Designing a minibinder against an SSI family serine proteinase inhibitor

The target, from Saccharopolyspora rosea: MSHRLTGRSVLMGITIIAGALSPGIAGAAPAAPAPTNLTLTVHQGADTRTAVLHCDPAGGDHPRATAACRELASIGGRLQELSSRRPERLCTMDYRPVTAQARGTWQGRPIKQSVSANNRCLLRARTGPVFDF

The starting binder, 84 residues long: DSKVIAWYQLGKNTTIYLIQTEDDKYYFVEIGENGVKIEEVNIKLIPDTIIDLYVVRDEDEDEDYYILTSEDGKSQPIKKEKNQ

Modelled complex:
């Protein structure tokens, strides 16, 4: 039995089988990234502030879009996973309630989440750059 | 004797407490206009380091989460049990 029974010339002929000569296999496009498009709102009394946030790439009219996108990526777009701490920062204890909401799409997944705080200082301590506008 | 670890004012009429009992069990106690709700919880953070308690609502899942935050920035989300 020849050690050439594997047919090296035949293997070169398998270019059809390998699909390397098939443009569809070699040119199979990766799926487009799932979109991230968020409308962020902060309500305080009669005041309403809104920012549009895009990610990958960071954009929209959010003044801290890159930092906000980075924060959201670290928590998978789930506000309950935020980790924020201001050990040397003191917030006043005034009661000026504020509610922040994220609504839209995070990497193709719909989200509608909100967080409330007794004032904007506490909101920022809890949410970092995401609602910093 | 029970010890209040943290608390959160949810609007004008509801206060949520995290308490530790003498047998080292932990409970959320919600006191509001419609009465008192008590839920035993497991705390993964070091209790003496807990500095904040607040709530996040996820409308897509129809869930509320208690968020505990420690002084080193770690957080533990705890899903609020739904009642009938």
């Amino acid at each position: 039995m020849s050690h050439r029974l594997t047919g090296r010339s035949v293997l070169m002929g398998i270019t059809i089988i390998a699909g390397a000569l098939s443009p569809g296999i070699a040119g199979a496009a990766p799926a487009a990234p799932a979109p991230t498009n968020l409308t962020l709102t902060v309500h305080q009394g009669a005041d309403t502030r809104t920012a549009v946030l895009h990610c990958d790439p960071a954009g929209g009219d959010h003044p801290r879009a890159t930092a906000a996108c980075r924060e959201l990526a670290s928590i998978g777009g789930r506000l309950q996973e935020l980790s924020s701490r201001r050990p040397e920062r003191l917030c006043t204890m005034d009661y000026r309630p504020v509610t922040a909401q994220a609504r839209g799409t995070w990497q193709g997944r719909p989200i509608k989440q909100s967080v409330s705080a007794n004032n904007r200082c506490l909101l920022r301590a809890r949410t970092g750059p995401v609602f910093d506008f | 004797d029970s010890k209040v670890i943290a608390w959160y004012q949810l609007g004008k009429n509801t206060t949520i407490y995290l308490i530790q009992t003498e047998d080292d069990k932990y409970y959320f106690v919600e006191i509001g206009e419609n009465g008192v709700k008590i839920e035993e919880v497991n705390i993964k953070l070091i209790p003496d380091t807990i500095i904040d308690l607040y709530v996040v609502r996820d409308e897509d899942e129809d869930e509320d989460y208690y968020i505990l935050t420690s002084e080193d920035g770690k957080s533990q989300p705890i899903k609020k049990e739904k009642n009938q």

The site combines a target strand, K112 to S116, with a stretch of helix and loop from R78 to R86 and the helical residue R126. It offers exposed backbone, the hydrophobic side chains of L79 and V115, and several positive charges. All structures and binding effects described here are computed, not measured.

Each mutant is made from the working design, meaning the best so far, and compared with it.

1. Does V56N make the binder–target association less stable? Yes, the predicted association is less stable. V56, in binder strand 5, rests against target L79, Q80 and V115, whereas the mutant has no reliable bound position. A polar amide probably suits this largely hydrophobic patch poorly.

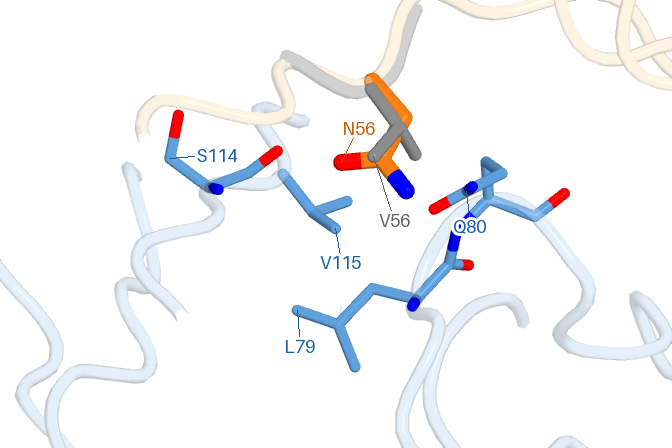
V56N, with the old side chain in gray, the new one in orange, and target L79, Q80, S114 and V115 in blue. Here and below, any dashes link polar atoms that lie close in one sampled model; the discussion ignores those that don't recur across predictions.

2. What verdict would you give Y65L with E71D? Very unfavourable; predicted binding falls sharply. Binder Y65, in strand 6, lies against target Q80, while binder loop residue E71 has no lasting contact. The mutant cannot be placed with confidence. Losing the aromatic ring is a plausible cause, but the pair does not separate the two effects.

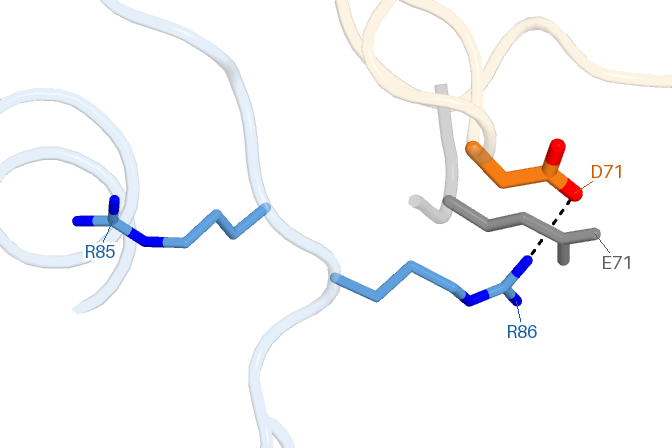
E71D, shown with target R85 and R86.

3. If the binder carried E59P, would its binding get stronger? No, it is predicted to weaken greatly. Binder loop residue E59 lies against target K112, forming a salt bridge and a hydrogen bond between backbones. Proline lacks both the charge and a backbone NH, which may explain why no convincing complex emerges.

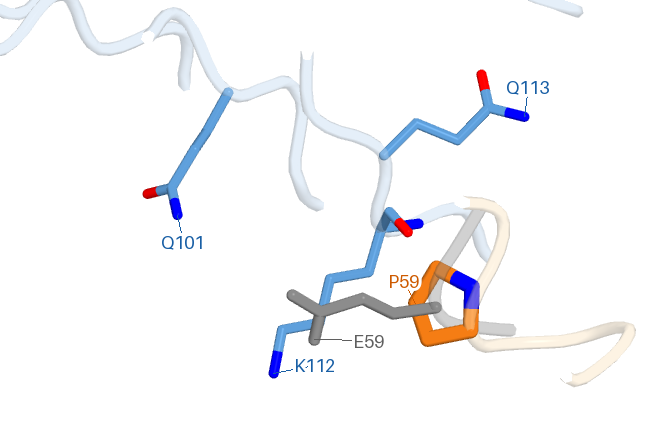
E59P, shown with target Q101, K112 and Q113.

4. Is the P77N version a better binder than the working design? Yes, it is predicted to be better. In binder strand 7, proline simply rests on target Q80, whereas asparagine hydrogen-bonds to the Q80 backbone and to target E81. These bonds probably help. Elsewhere, binder G11 and D52 gain hydrogen bonds to target Y95 and S84, and binder S75 loses one to target L82. P77N is carried forward.

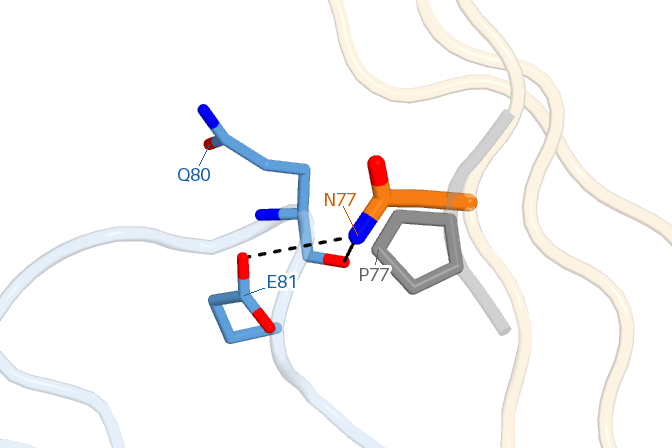
P77N, shown with target Q80 and E81.

5. Does D52S make the association less stable? Yes, the modelled association is far less stable. D52, in binder strand 5, forms a salt bridge with target R126 and a hydrogen bond to target S84. The mutant's placement is uncertain, plausibly because short, neutral serine cannot replace the charge pairing.

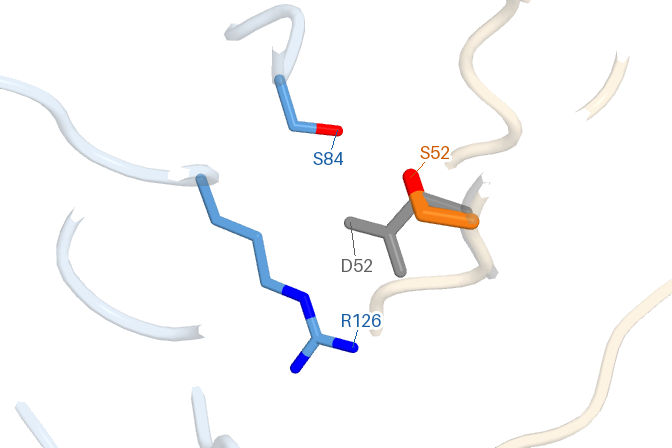
D52S laid onto the earlier design's pose, with target S84 and R126.

6. How would you judge L53R for binding the target? Very unfavourable; computed binding drops steeply. L53, in binder strand 5, only grazes target R126, so its contacts do not explain why the mutant lacks a dependable pose. Arginine might disturb the binder's fold or repel R126.

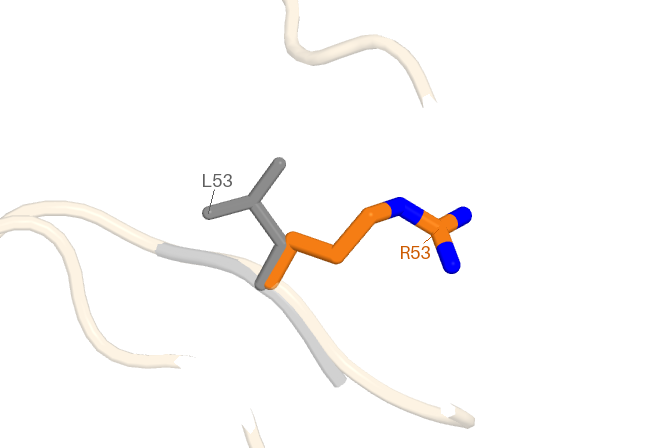
L53R, with no target residue close enough to be drawn.

7. If the binder carried L53K and R57K, would it bind more strongly? No, it is expected to bind far more weakly. Both sit in strand 5, where binder R57 pairs its backbone with that of target S114, as lysine also could in principle. No clear binding mode is found. The L53R result casts suspicion on a positive charge at position 53, though R57K may contribute.

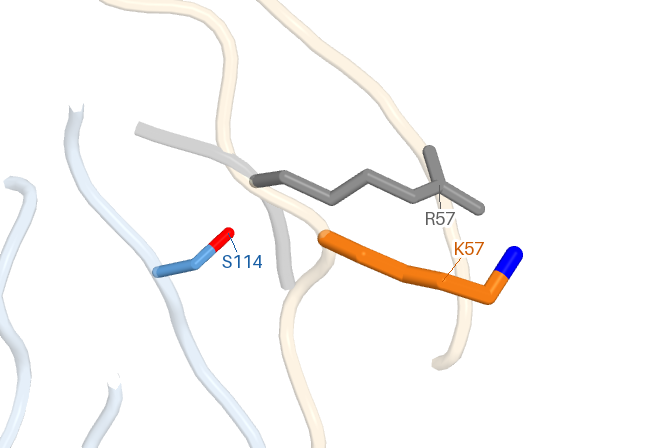
R57K laid onto the earlier design's pose, with target S114.

8. Is the version with Y8H and E71A better than the working design? No, it is predicted to be a poorer binder. In binder strand 1, Y8 hydrogen-bonds to the backbone of target S116; histidine also bonds to S116 and touches target A117. Binder position 71 loses a faint contact with target R86, and binder D52 and T69 lose hydrogen bonds to target S84. These losses may outweigh new contacts at target N118, but neither substitution can be blamed alone.

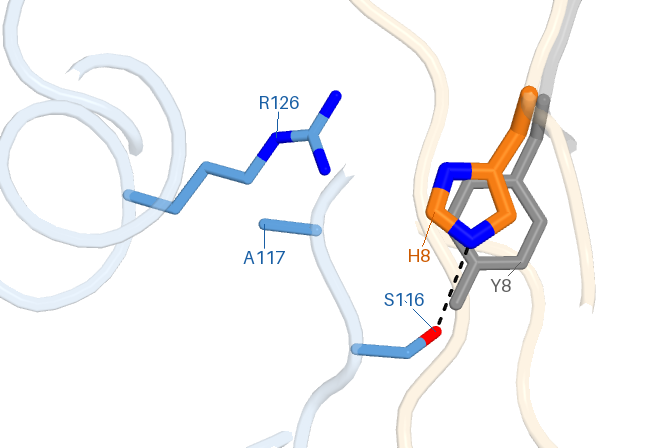
Y8H, shown with target S116, A117 and R126.

9. Does N77D destabilise the association? Yes, predicted stability falls greatly. Binder N77 hydrogen-bonds to the target's Q80 backbone and E81, and the mutant has no trustworthy pose. Aspartate is similar in shape but lacks the amide's hydrogen-bond donor, and its charge probably repels E81.

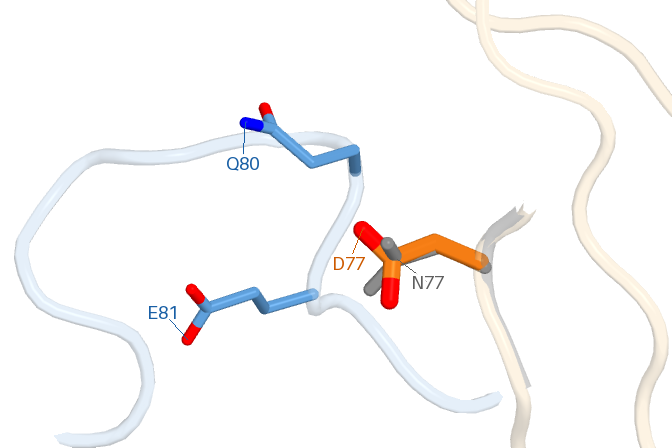
N77D, shown with target Q80 and E81.

10. What verdict would you give D60E? Favourable; predicted binding goes up. This binder loop position trades a hydrogen bond to the backbone of target K112 for packing against target P110, I111 and K112. The extra methylene seems to add useful reach at the same charge, although binder Q9 loses contact with target Y95 and binder T69 loses its bond to target S84. D60E joins the working design.

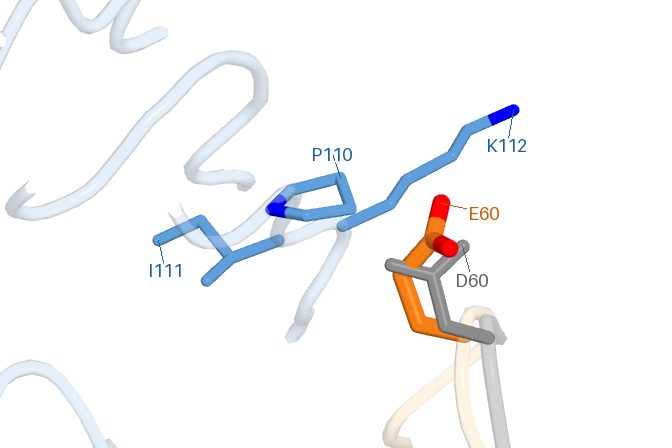
D60E, shown with target P110, I111 and K112.

11. If the binder carried A6G and Y54F, would binding get stronger? Yes, it is predicted to get much stronger. Binder position 6, in strand 1, has no persistent contact either way. In strand 5, F54 lies against target V115 and R126 just as tyrosine does. Binder Q9 and T69 gain hydrogen bonds to target N118 and S84, while binder Y8 lets go of target S116 and R126. Shedding the hydroxyl may suit the nonpolar surface of V115, but the credit cannot be divided. Both substitutions are kept.

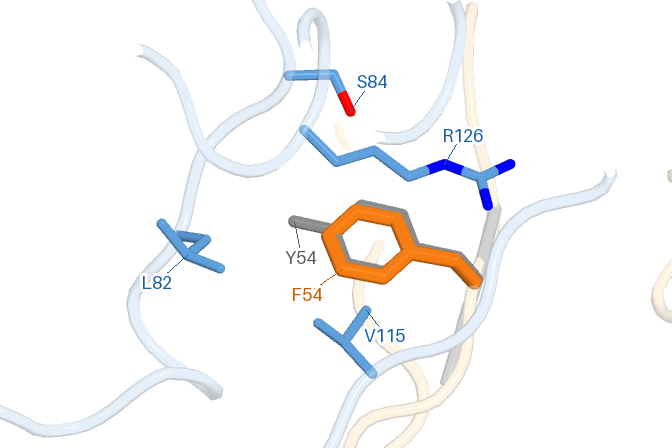
Y54F, shown with target L82, S84, V115 and R126.

12. Is the F54I version a better binder than the working design? No, it is modelled as far poorer. Binder position 54 keeps target R126 but exchanges V115 for A117. The binder moves on the target, and its D52 loses hold of target S84. A smaller, branched side chain apparently cannot stand in for the flat ring.

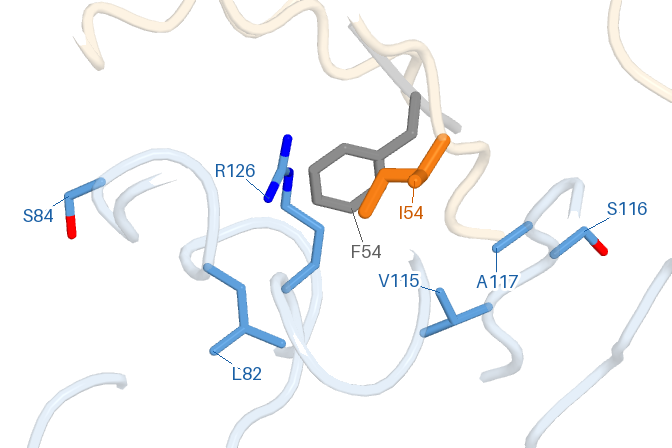
F54I, shown with target residues including V115, A117 and R126.

13. Does D58Y make the association less stable? Yes, far less stable in the prediction. D58, in binder strand 5, touches and hydrogen-bonds to target Q113. With tyrosine the bound arrangement is unresolved, perhaps because the bulky ring does not fit this close polar contact.

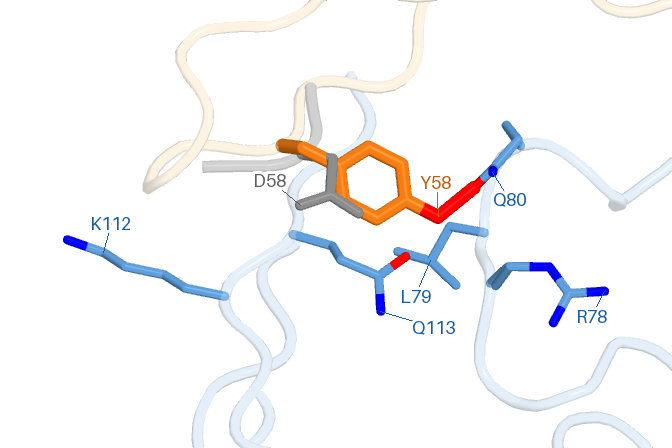
D58Y, shown with target R78, L79, Q80, K112 and Q113.

14. How would you rate D52Q for binding? Very unfavourable; predicted binding goes far down. The binder shifts, and its residue 52 gives up target R126 and S84 to merely brush target M93 and L122. Binder F54 also leaves target V115. Together with D52S, this suggests that the negative charge matters and polarity alone is not enough.

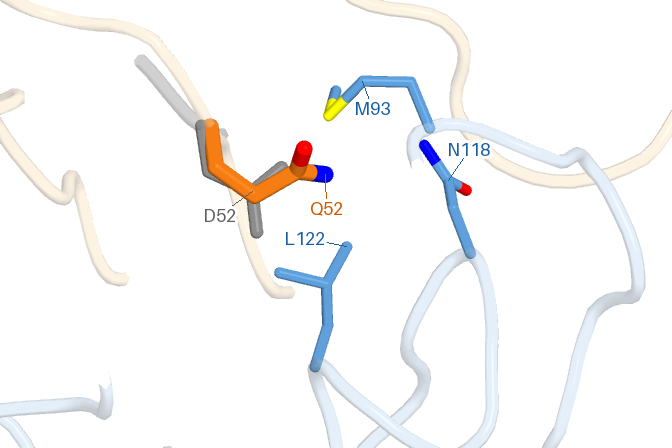
D52Q, with the old binder laid onto the new pose beside target M93, N118 and L122.

15. Would F54R strengthen binding? No, computed binding weakens greatly. The binder's ring against target V115 and R126 is gone, and no credible pose remains. Arginine would presumably set a positive charge beside both a hydrophobic side chain and another arginine.

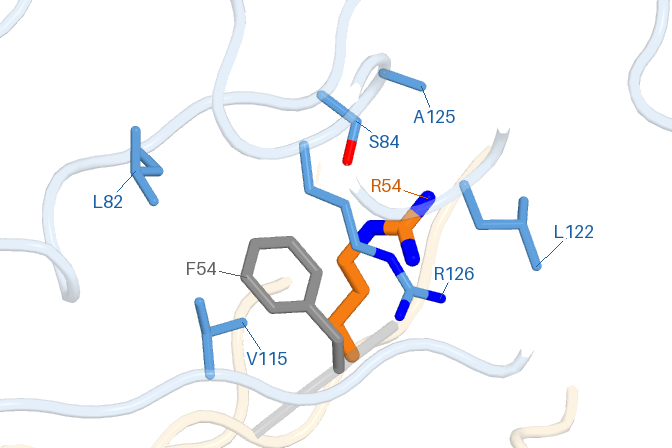
F54R laid onto the earlier design's pose, with target residues including V115 and R126.

16. Does the Y65N version bind better than the working design? No, it is predicted to bind far worse. Asparagine still touches target Q80, but binder E61 loses its salt bridge to target R78, and binder N77 and Q9 lose hydrogen bonds to target Q80 and N118. The large ring may support the surrounding interface, which would also fit the mutant containing Y65L.

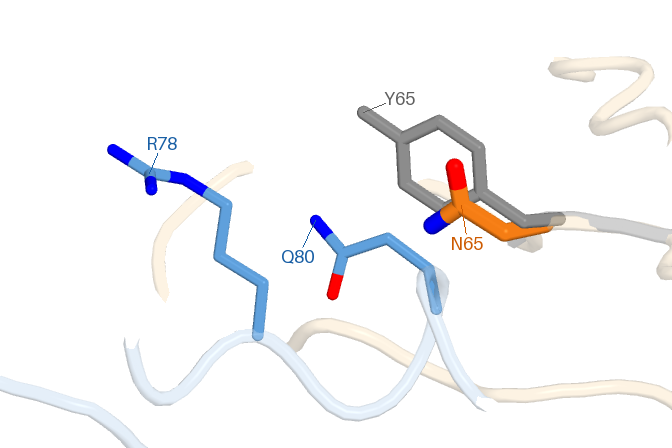
Y65N, shown with target R78 and Q80.

17. Does G11L make the association less stable? Yes, modelled stability declines. G11, in binder strand 1, skims target Y95 and N118, and leucine skims only Y95. So small a change in contacts does not explain the result.

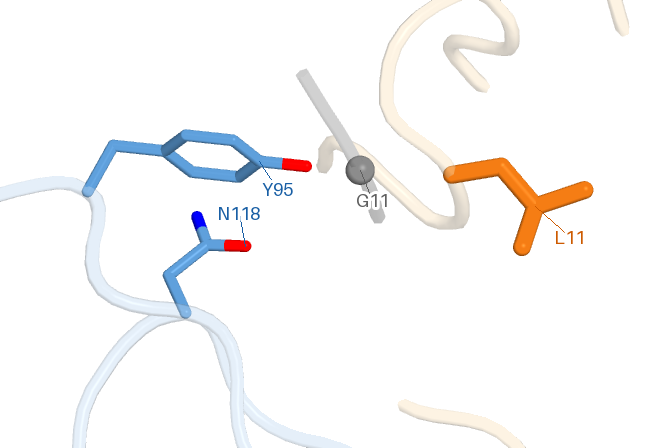
G11L, shown with target Y95 and N118.

18. What verdict would you give G73Y? Neutral; predicted binding is about level. This position in binder strand 7 keeps its backbone hydrogen bond to target S83, and tyrosine adds packing against target R85 and R86 and a hydrogen bond to R86. Binder Q9 loses its bond to target N118, possibly offsetting the gain. The working design keeps G73.

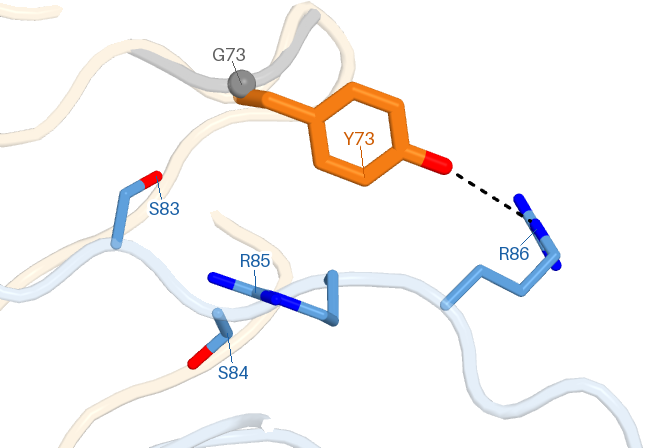
G73Y, shown with target S83, S84, R85 and R86.

The best design overall is mutant 11, which carries A6G, Y54F, D60E and P77N and is predicted to bind far better than the start.

Its sequence is: DSKVIGWYQLGKNTTIYLIQTEDDKYYFVEIGENGVKIEEVNIKLIPDTIIDLFVVRDEEEDEDYYILTSEDGKSQNIKKEKNQ

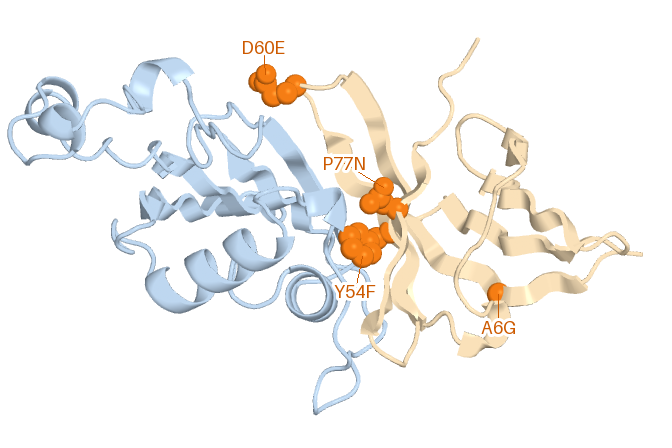
The final complex, with the target in pale blue, the binder in pale orange, and side chains that differ from the start as orange spheres.

The predictions favour an interface built on binder strand 5 and the following loop, with the backbones of R57 and E59 paired to target S114 and K112. In the strand, they favour aspartate at 52 for target R126 and S84, an aromatic ring at 54 for V115 and R126, hydrophobic valine at 56 for L79 and V115, and compact aspartate at 58 for Q113. Around it, they favour glutamate at 59 for target K112 and at 60 for P110 and I111, tyrosine at 65 against Q80, and a neutral hydrogen-bond donor at 77 for Q80 and E81.

They disfavour, on the binder, a neutral residue at 52, positive charge at 53 or 54, loss of the ring at 54 or 65, a polar amide at 56, bulk at 11 or 58, proline at 59 and negative charge at 77. Extra contacts from tyrosine at 73 bring no predicted gain.